The target is a DUF3168 domain-containing protein from an Omnitrophica bacterium, and the sequence used may be just one domain of it. The binding site lay mostly on its strands, with neighbouring loops contributing. The binder was a 116-residue nanobody, numbered sequentially along its chain rather than by an antibody scheme.

Target sequence: MSDSSDVDAAVVTKLSGDATLMALMTDGVFMDISASGETKFVIVSQMAHEDDYVFDGRVWETFTYLIKAVDRSTSGATVKTAAARIDTLLQDVALTITGYGHLLTRRTERVRYTEVDSVDQDIRWQHRGGMYQVVVAPTS

Starting nanobody: QVQLQESGGGLVQAGGSLRLSCVASGRSLEDLLIVWFRQAPGKERKFVAAIHDDYIRYAESVKGRFTISRDNAKNTVHLQMNSLKPEDTAVYYCHSLDLYTMEQYWGKGTQVTVSS

This is the structural model for those sequences.
């Protein structure tokens, strides 16, 4: 019984289970949006899920995630370190995924920008991470 | 660019065995998902088995009779086909997905004929 939520869970579990990353991103790992009041966290967003059929069967599936460290700061130093740690945890690293065989995880694009807060223009949000492709195959 | 060459097909009586090989060139097997498909006369191509590292999957119709394996030194995937039945008669195709480029490649196929 495979489900895209199992791939989401594997990615989140891999990141949130790392003590080094959590020491940098002390508010944790969130899907899509953080809770109100968080200032140091990782966002994981599934941007695409593609089933790749070859004739009568789905032989592999591809997931694309935006994964970025976010920090309320005028400095990008913390998110730079966190993004490097995220890449170490994911690039070419096997994931255990309920219902799938994991084939490959890789970063396909880098993401980096500073956001001016929409309410308080003295506040800066640093964003750094990447687009990650997770390629999986069915177990049955 | 990846090239795939199948071999090992032929004529065999029901209950017999054949071993197919797919030799890949241009890329290491560690970077490829290798998939066997087969096409019976008048039918669509159908999934048979797949291998990448420790990941192995079989179609239900061949489970227990076919074994997929790899020989990394020769950059070759094998399909050992035992207890062959007339319904296994088909052209067998080797297919690969390059996991880094997402490009797909096909071999030319090898004929397997199982007589009753």
């Amino acid at each position: 019984m495979s489900d895209s939520s199992d791939v989401d869970a594997a990615v989140v579990t891999k990141l949130s289970g790392d003590a080094t990353l959590m020491a940098l991103m002390t508010d944790g790992v969130f899907m899509d949006i953080s809770a109100s009041g968080e200032t140091k966290f990782v966002i994981v967003s599934q941007m695409a899920h593609e089933d790749d059929y070859v004739f009568d069967g789905r032989v592999w599936e591809t997931f694309t995630y935006l994964i970025k460290a976010v920090d309320r700061s005028t400095s990008g130093a913390t998110v730079k370190t966190a993004a490097a740690r995220i890449d170490t945890l994911l690039q070419d690293v096997a994931l255990t995924i309920t219902g799938y065989g994991h084939l490959l995880t890789r970063r396909t694009e880098r993401v980096r920008y500073t956001e001016v807060d929409s309410v308080d223009q003295d506040i800066r949000w640093q964003h750094r991470g990447g687009m990650y492709q997770v390629v999986v195959a069915p177990t049955s | 660019q990846v090239q795939l060459q199948e071999s090992g097909g032929g004529l065999v009586q029901a209950g017999g065995s054949l071993r197919l090989s797919c030799v890949a060139s241009g890329r290491s097997l560690e970077d490829l998902l290798i998939v066997w498909f087969r096409q019976a006369p008048g039918k669509e191509r159908k999934f048979v088995a797949a291998i990448h590292d420790d990941y192995i999957r079989y179609a239900e119709s061949v489970k227990g009779r076919f074994t997929i394996s790899r020989d990394n030194a020769k950059n070759t995937v094998h399909l050992q086909m035992n207890s062959l039945k007339p319904e296994d008669t088909a052209v067998y195709y080797c297919h690969s997905l390059d996991l880094y480029t997402m490009e797909q490649y096909w071999g030319k196929g090898t004929q397997v004929t199982v007589s009753s």

Every structure and every verdict on binding below was computed, and none was measured.

In the starting model, nanobody framework residues Phe37, Arg45, Lys46, Phe47 and Trp106 met the target's Val54, Phe55 and Asp56. CDR1 touched target Val59, CDR2 reached Gly101, Leu103 and the tail from Ala137 to Ser140, and CDR3 lay against Trp60, Asp92, Leu103, Leu104 and Arg106. All swaps were made in the nanobody, each variant being built on and compared with the current lead.

## Variant 1: position 33

Leu33→Phe replaced a CDR1 residue that only grazed the target's Val59, Trp60 and Leu103. The variant was a better predicted binder and became the current lead. Phe33 sat firmly against that patch and reached target Ala137, so the larger ring probably filled hydrophobic space that leucine had left open. Elsewhere, binder Met102 gained target Val135, Tyr55 traded Leu103 for packing against Pro138, and Tyr100 lost Asp92 and Leu104.

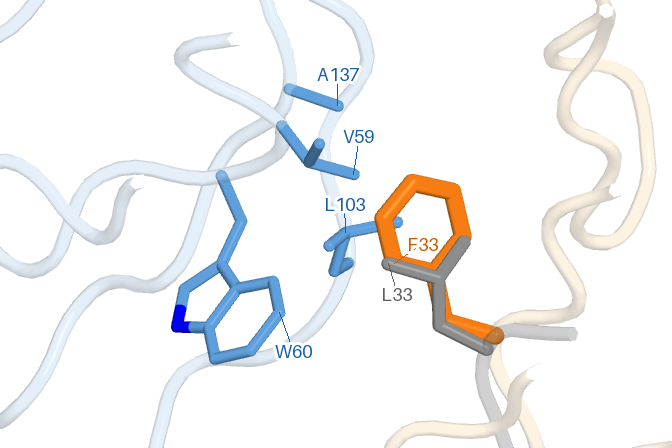
Leu33→Phe beside target Val59, Trp60, Leu103 and Ala137, with the old side chain gray, the new one orange and target residues blue. The close-ups each come from a single predicted structure, whose polar contacts are dashed; the text goes by what most predictions agree on, which may be fewer bonds.

## Variant 2: position 55

Tyr55→Phe removed the hydroxyl from a CDR2 residue that lay against target Gly101, Ala137, Pro138 and Thr139 and hydrogen-bonded to the Pro138 backbone. The swap was predicted to be neutral and was not kept. Phenylalanine held the same packing without the hydrogen bond, while binder Arg57 stopped packing against Pro138. The hydroxyl appeared dispensable.

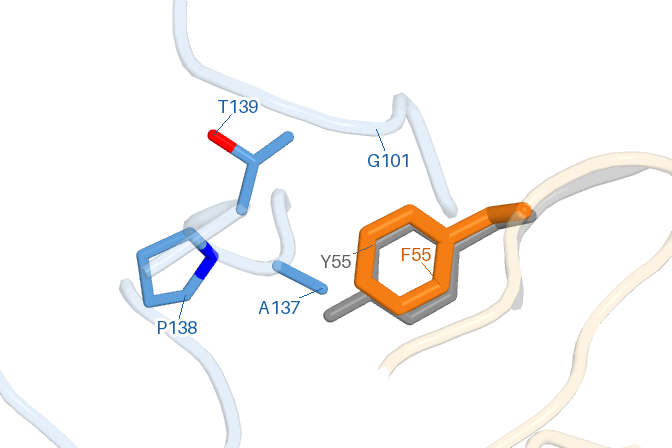
Tyr55→Phe with target Gly101, Ala137, Pro138 and Thr139.

## Variant 3: position 30

Glu30→Thr altered a CDR1 residue with no consistent target contact. Predicted binding was essentially unchanged, and the current lead stood. Threonine also stayed clear of the target, which probably explains why losing the charge mattered little.

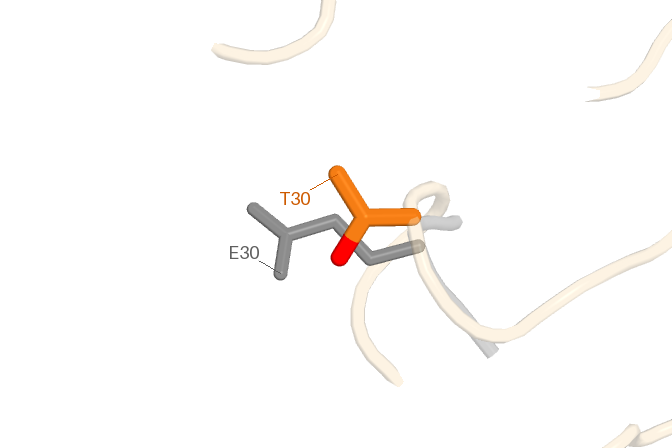
Glu30→Thr, with no target residue near enough to draw.

## Variant 4: position 53

Asp53→Gly removed a CDR2 side chain that had no stable contact with the target. This was predicted to be neutral, so it was set aside. Glycine made no contact either, and the loop seemed to tolerate its extra flexibility.

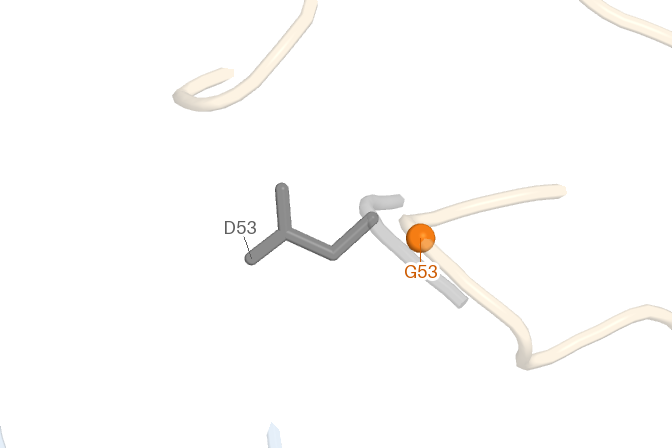
Asp53→Gly, with no target residue within drawing range.

## Variant 5: positions 55, 57, 97 and 100

Tyr55→Asn + Arg57→Lys + Leu97→Ile + Tyr100→His spanned CDR2 and CDR3. Tyr55 and Arg57 had both packed against the target's tail and hydrogen-bonded to its Pro138 backbone. Leu97 had touched target Trp60, and Tyr100 had made a backbone hydrogen bond to Arg106.

The result was a far poorer predicted binder and was dropped. It could not be placed reliably on the target, so its contacts were unknown. Losing the ring at 55 may have contributed, but no single swap could be blamed.

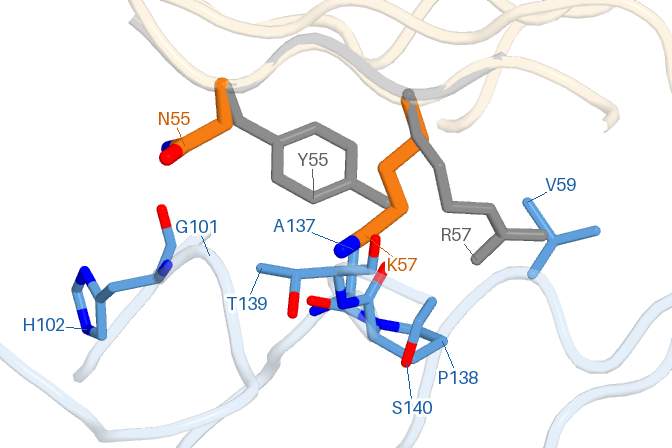
Tyr55→Asn + Arg57→Lys laid onto the earlier design's pose, near target Val59, Gly101, His102 and Ala137 to Ser140.

## Variant 6: position 31

Asp31→Ser changed a CDR1 residue that did not regularly touch the target. The prediction was neutral, leaving the current lead in place. Serine likewise found no partner, suggesting that this position lay outside the interface.

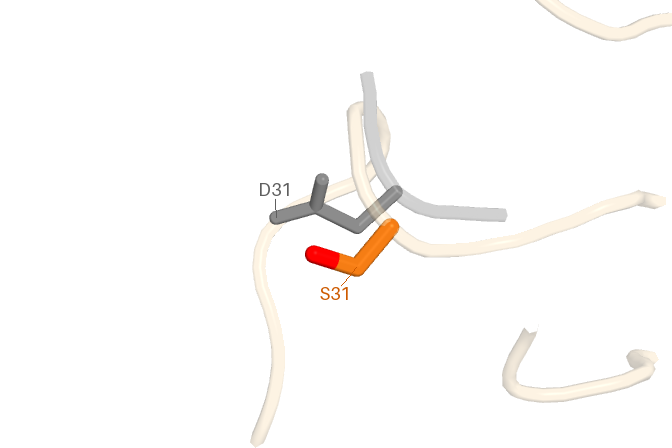
Asp31→Ser, with no target residue close enough to show.

## Variant 7: positions 55, 95, 100 and 102

Tyr55→Arg + His95→Leu + Tyr100→Val + Met102→Asn replaced the ring against the target's tail, along with residues contacting target Trp60, Arg106 and Val135, respectively. Together the swaps were predicted to be strongly deleterious, and none was kept. No dependable binding pose emerged. Arginine and asparagine put charged or polar groups where the contacts had been largely nonpolar, a plausible cost that this combination could not isolate.

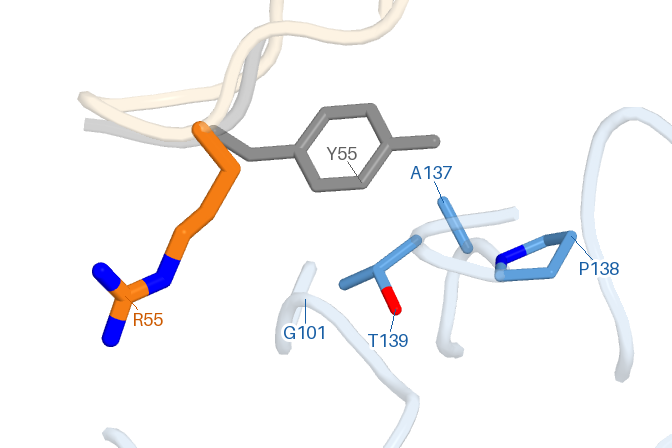
Tyr55→Arg laid onto the earlier design's pose, with target Gly101, Ala137, Pro138 and Thr139.

## Variant 8: position 100

Tyr100→Leu replaced a CDR3 residue whose remaining contact was its backbone hydrogen bond to target Arg106. The variant was neither a better nor a poorer predicted binder and was not adopted. Leu100 only brushed Arg106, so neither the ring nor a steady hydrogen bond seemed essential in this lead.

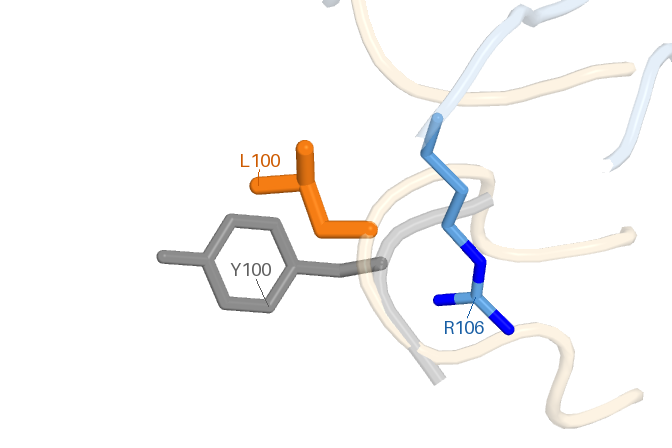
Tyr100→Leu next to target Arg106.

## Variant 9: position 99

Leu99→Met changed a CDR3 side chain resting on target Leu103. It was predicted to be strongly deleterious and was discarded. The model gave no trustworthy pose, so contacts could not explain the loss. Both residues are hydrophobic and similar in size, which hinted that leucine's compact, branched shape mattered.

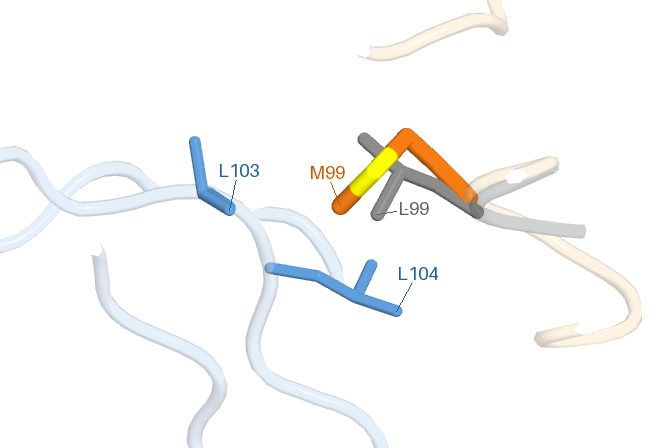
Leu99→Met with target Leu103 and Leu104.

## Variant 10: positions 35, 55, 97 and 100

Val35→Arg + Tyr55→Leu + Leu97→Phe + Tyr100→Asn involved all the CDRs. The old residues had contacted the target's Val59, tail, Trp60 and Arg106, respectively. A much poorer predicted binder resulted, and the current lead was retained. Its position on the target was uncertain. A charge beside Val59 or crowding at Trp60 could have been responsible, as could the other swaps.

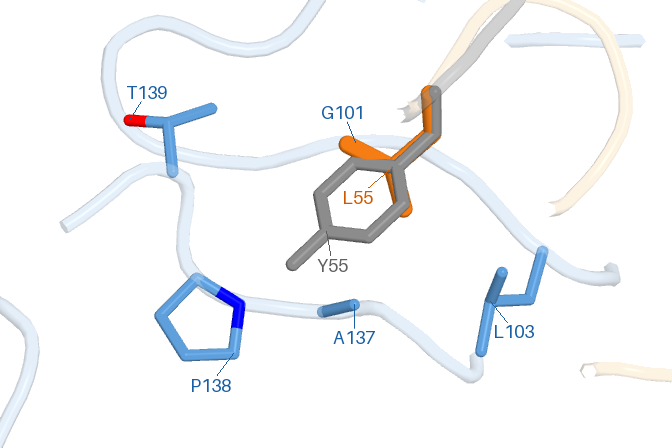
Tyr55→Leu laid onto the earlier design's pose, among target Gly101, Leu103, Ala137, Pro138 and Thr139.

## Variant 11: positions 33, 57, 97 and 99

Phe33→Ile + Arg57→His + Leu97→Phe + Leu99→Phe altered the ring on the target's hydrophobic patch, the arginine at its tail, and the leucines against its Trp60 and Leu103. The set was predicted to be highly deleterious and was not carried forward. No credible pose was found. Variants 1 and 9 made positions 33 and 99 reasonable suspects, though these particular swaps were not tested alone.

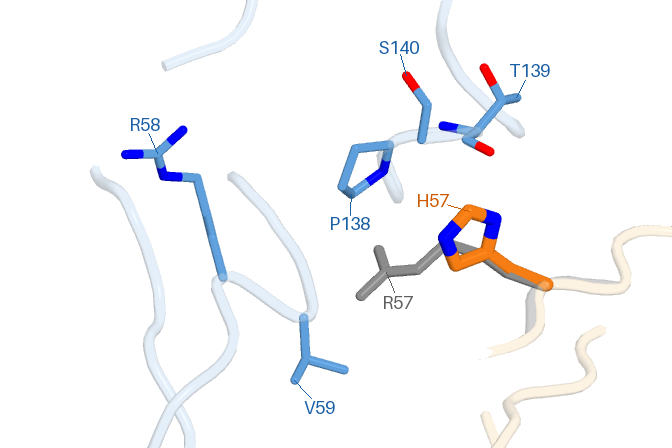
Arg57→His laid onto the earlier design's pose, near target Arg58, Val59 and Pro138 to Ser140.

## Variant 12: position 55

Tyr55→Val put a small, branched side chain in place of the ring that spanned target Gly101 and Ala137 to Thr139. This variant was a poorer predicted binder, so tyrosine stayed. Val55 touched target Gly101 and Leu103 but no longer reached the tail, and binder Arg57 lost Thr139.

New polar contacts did not make up the difference: binder Lys46 formed a salt bridge with target Asp56, and Arg57 hydrogen-bonded to the Val59 backbone. Since phenylalanine had been tolerated, the likely loss was the ring's reach and broad surface.

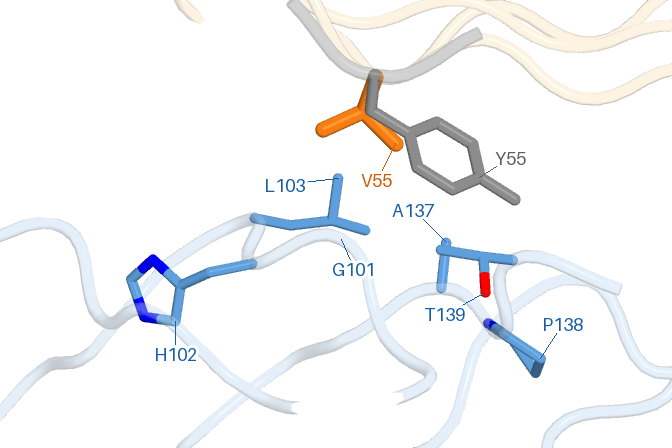
Tyr55→Val with target Gly101, His102, Leu103 and Ala137 to Thr139.

## Variant 13: position 100

Tyr100→Val shortened the residue whose backbone hydrogen-bonded to target Arg106. The swap was predicted to be neutral and was left out. Valine preserved the bond, as a main-chain interaction allows. Along with the leucine result, this suggested that the side chain contributed little in this lead.

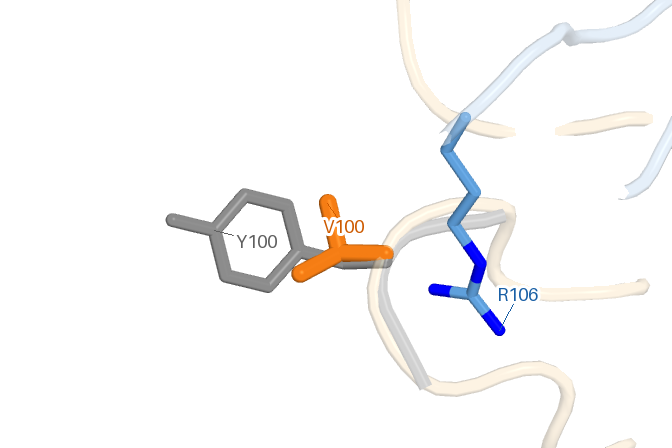
Tyr100→Val beside target Arg106.

## Variant 14: positions 31, 34, 53 and 55

Asp31→Ser + Ile34→Met + Asp53→Gly + Tyr55→Phe combined swaps in CDR1 and CDR2. Of the old residues, only Tyr55 had steadily touched the target, at Gly101 and the tail. The combination was predicted to be beneficial and became the current lead.

Ser31, Met34 and Gly53 made no lasting contacts. Binder Phe55 kept target Gly101, Ala137 and Thr139 but lost Pro138, and Arg57 let go of Pro138 and Thr139. Meanwhile binder Phe47 gained target Val59, Leu99 gained Leu104, and Tyr100 recovered its hydrogen bond to Asp92.

The nanobody may have settled slightly differently on the site. Ile34→Met was the only swap not already found neutral alone, but it was never isolated, so the gain belonged to the set.

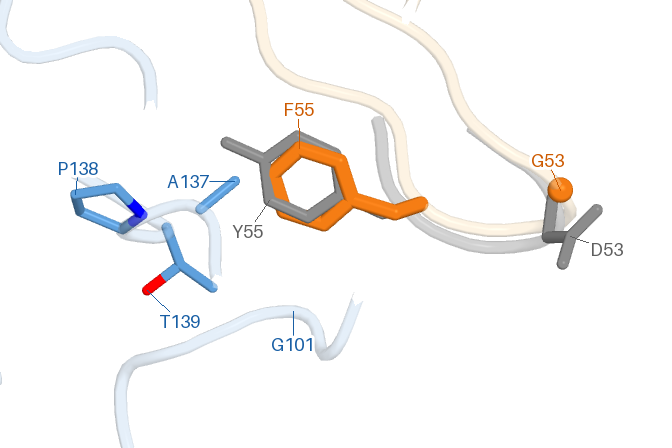
Asp53→Gly + Tyr55→Phe, with target Gly101, Ala137, Pro138 and Thr139.

## Variant 15: position 35

Val35→Met lengthened a CDR1 side chain that touched target Val59. It gave a better predicted binder, which took over as the current lead. Met35 kept Val59 and extended to target Trp60, while binder His95 lost its contact with that ring. The flexible, nonpolar methionine probably covered the tryptophan more favorably.

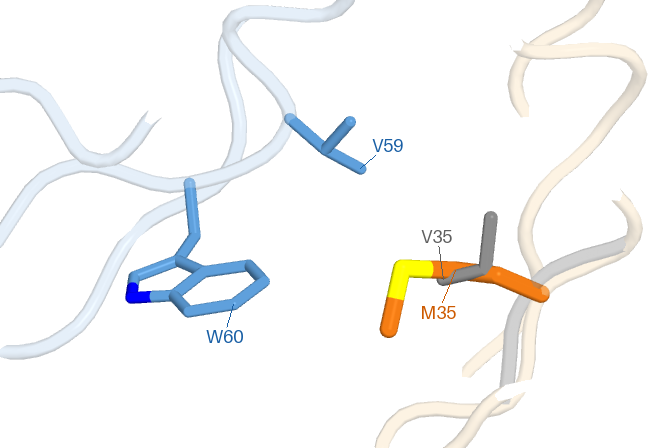
Val35→Met with target Val59 and Trp60.

## Variant 16: position 33

Phe33→His substituted a smaller, polar ring for the one contacting target Val59, Trp60, Leu103 and Ala137. The swap was predicted to be strongly deleterious and was rejected. His33 hydrogen-bonded to the Val59 backbone and still touched Leu103, but lost the rest of the packing. Binder Met35 also lost target Trp60, and Tyr100 lost Asp92 and Leu104. The new hydrogen bond was apparently a poor exchange for hydrophobic coverage.

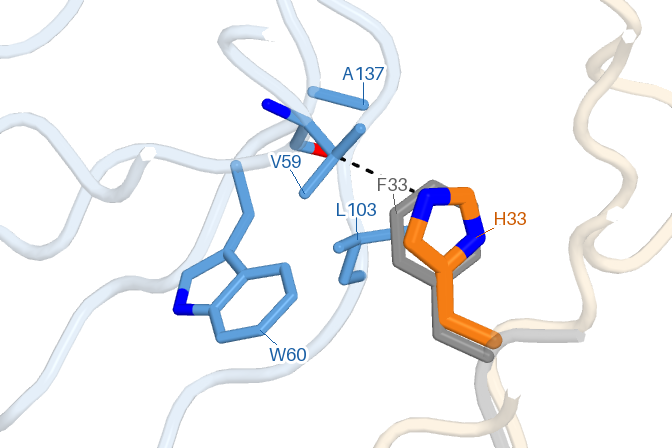
Phe33→His with target Val59, Trp60, Leu103 and Ala137.

## The resulting design

Variant 15 was the best overall, a far better predicted binder than the start, with a confidently modelled interface. It carried Asp31→Ser + Leu33→Phe + Ile34→Met + Val35→Met + Asp53→Gly + Tyr55→Phe.

Final nanobody: QVQLQESGGGLVQAGGSLRLSCVASGRSLESLFMMWFRQAPGKERKFVAAIHGDFIRYAESVKGRFTISRDNAKNTVHLQMNSLKPEDTAVYYCHSLDLYTMEQYWGKGTQVTVSS

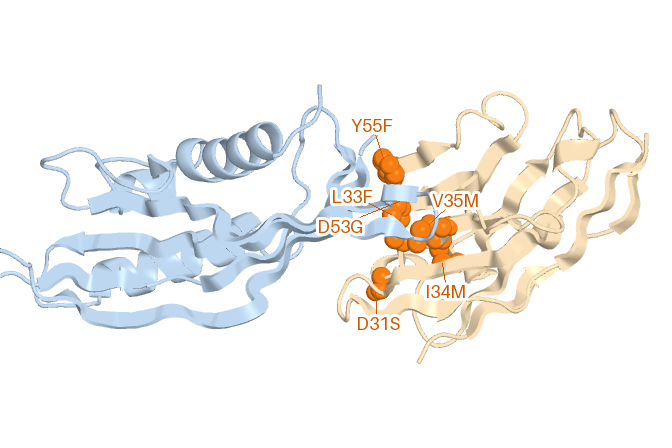
The whole final complex, target pale blue and binder pale orange, with side chains that differ from the start as orange spheres.

## What the target wants

The predictions favored hydrophobic coverage of target Val59, Trp60, Leu103 and Ala137. Phenylalanine at binder position 33 and methionine at 35 supplied it, with Leu97 and Gln104 also against Trp60. They favored keeping binder Leu99, which finished against target Leu103, Leu104 and Val135, and an aromatic ring at binder position 55 to reach the tail, with the hydroxyl optional.

The framework contacts with target Val54, Phe55 and Asp56, notably through aromatic Phe37, Phe47 and Trp106, persisted in the final model but were never tested by swaps. Binder Arg57 ended up hydrogen-bonded to the target backbone at Arg58 and Pro138 and was never changed alone. Positions 30, 31 and 53 tolerated the swaps tried. So did 100, though only in a lead where its tyrosine did not engage target Asp92.

The predictions argued against histidine at 33, methionine at 99 and valine at 55, and against trading nonpolar packing for an added polar contact. Every variant that replaced several contacting residues at once was a far poorer predicted binder.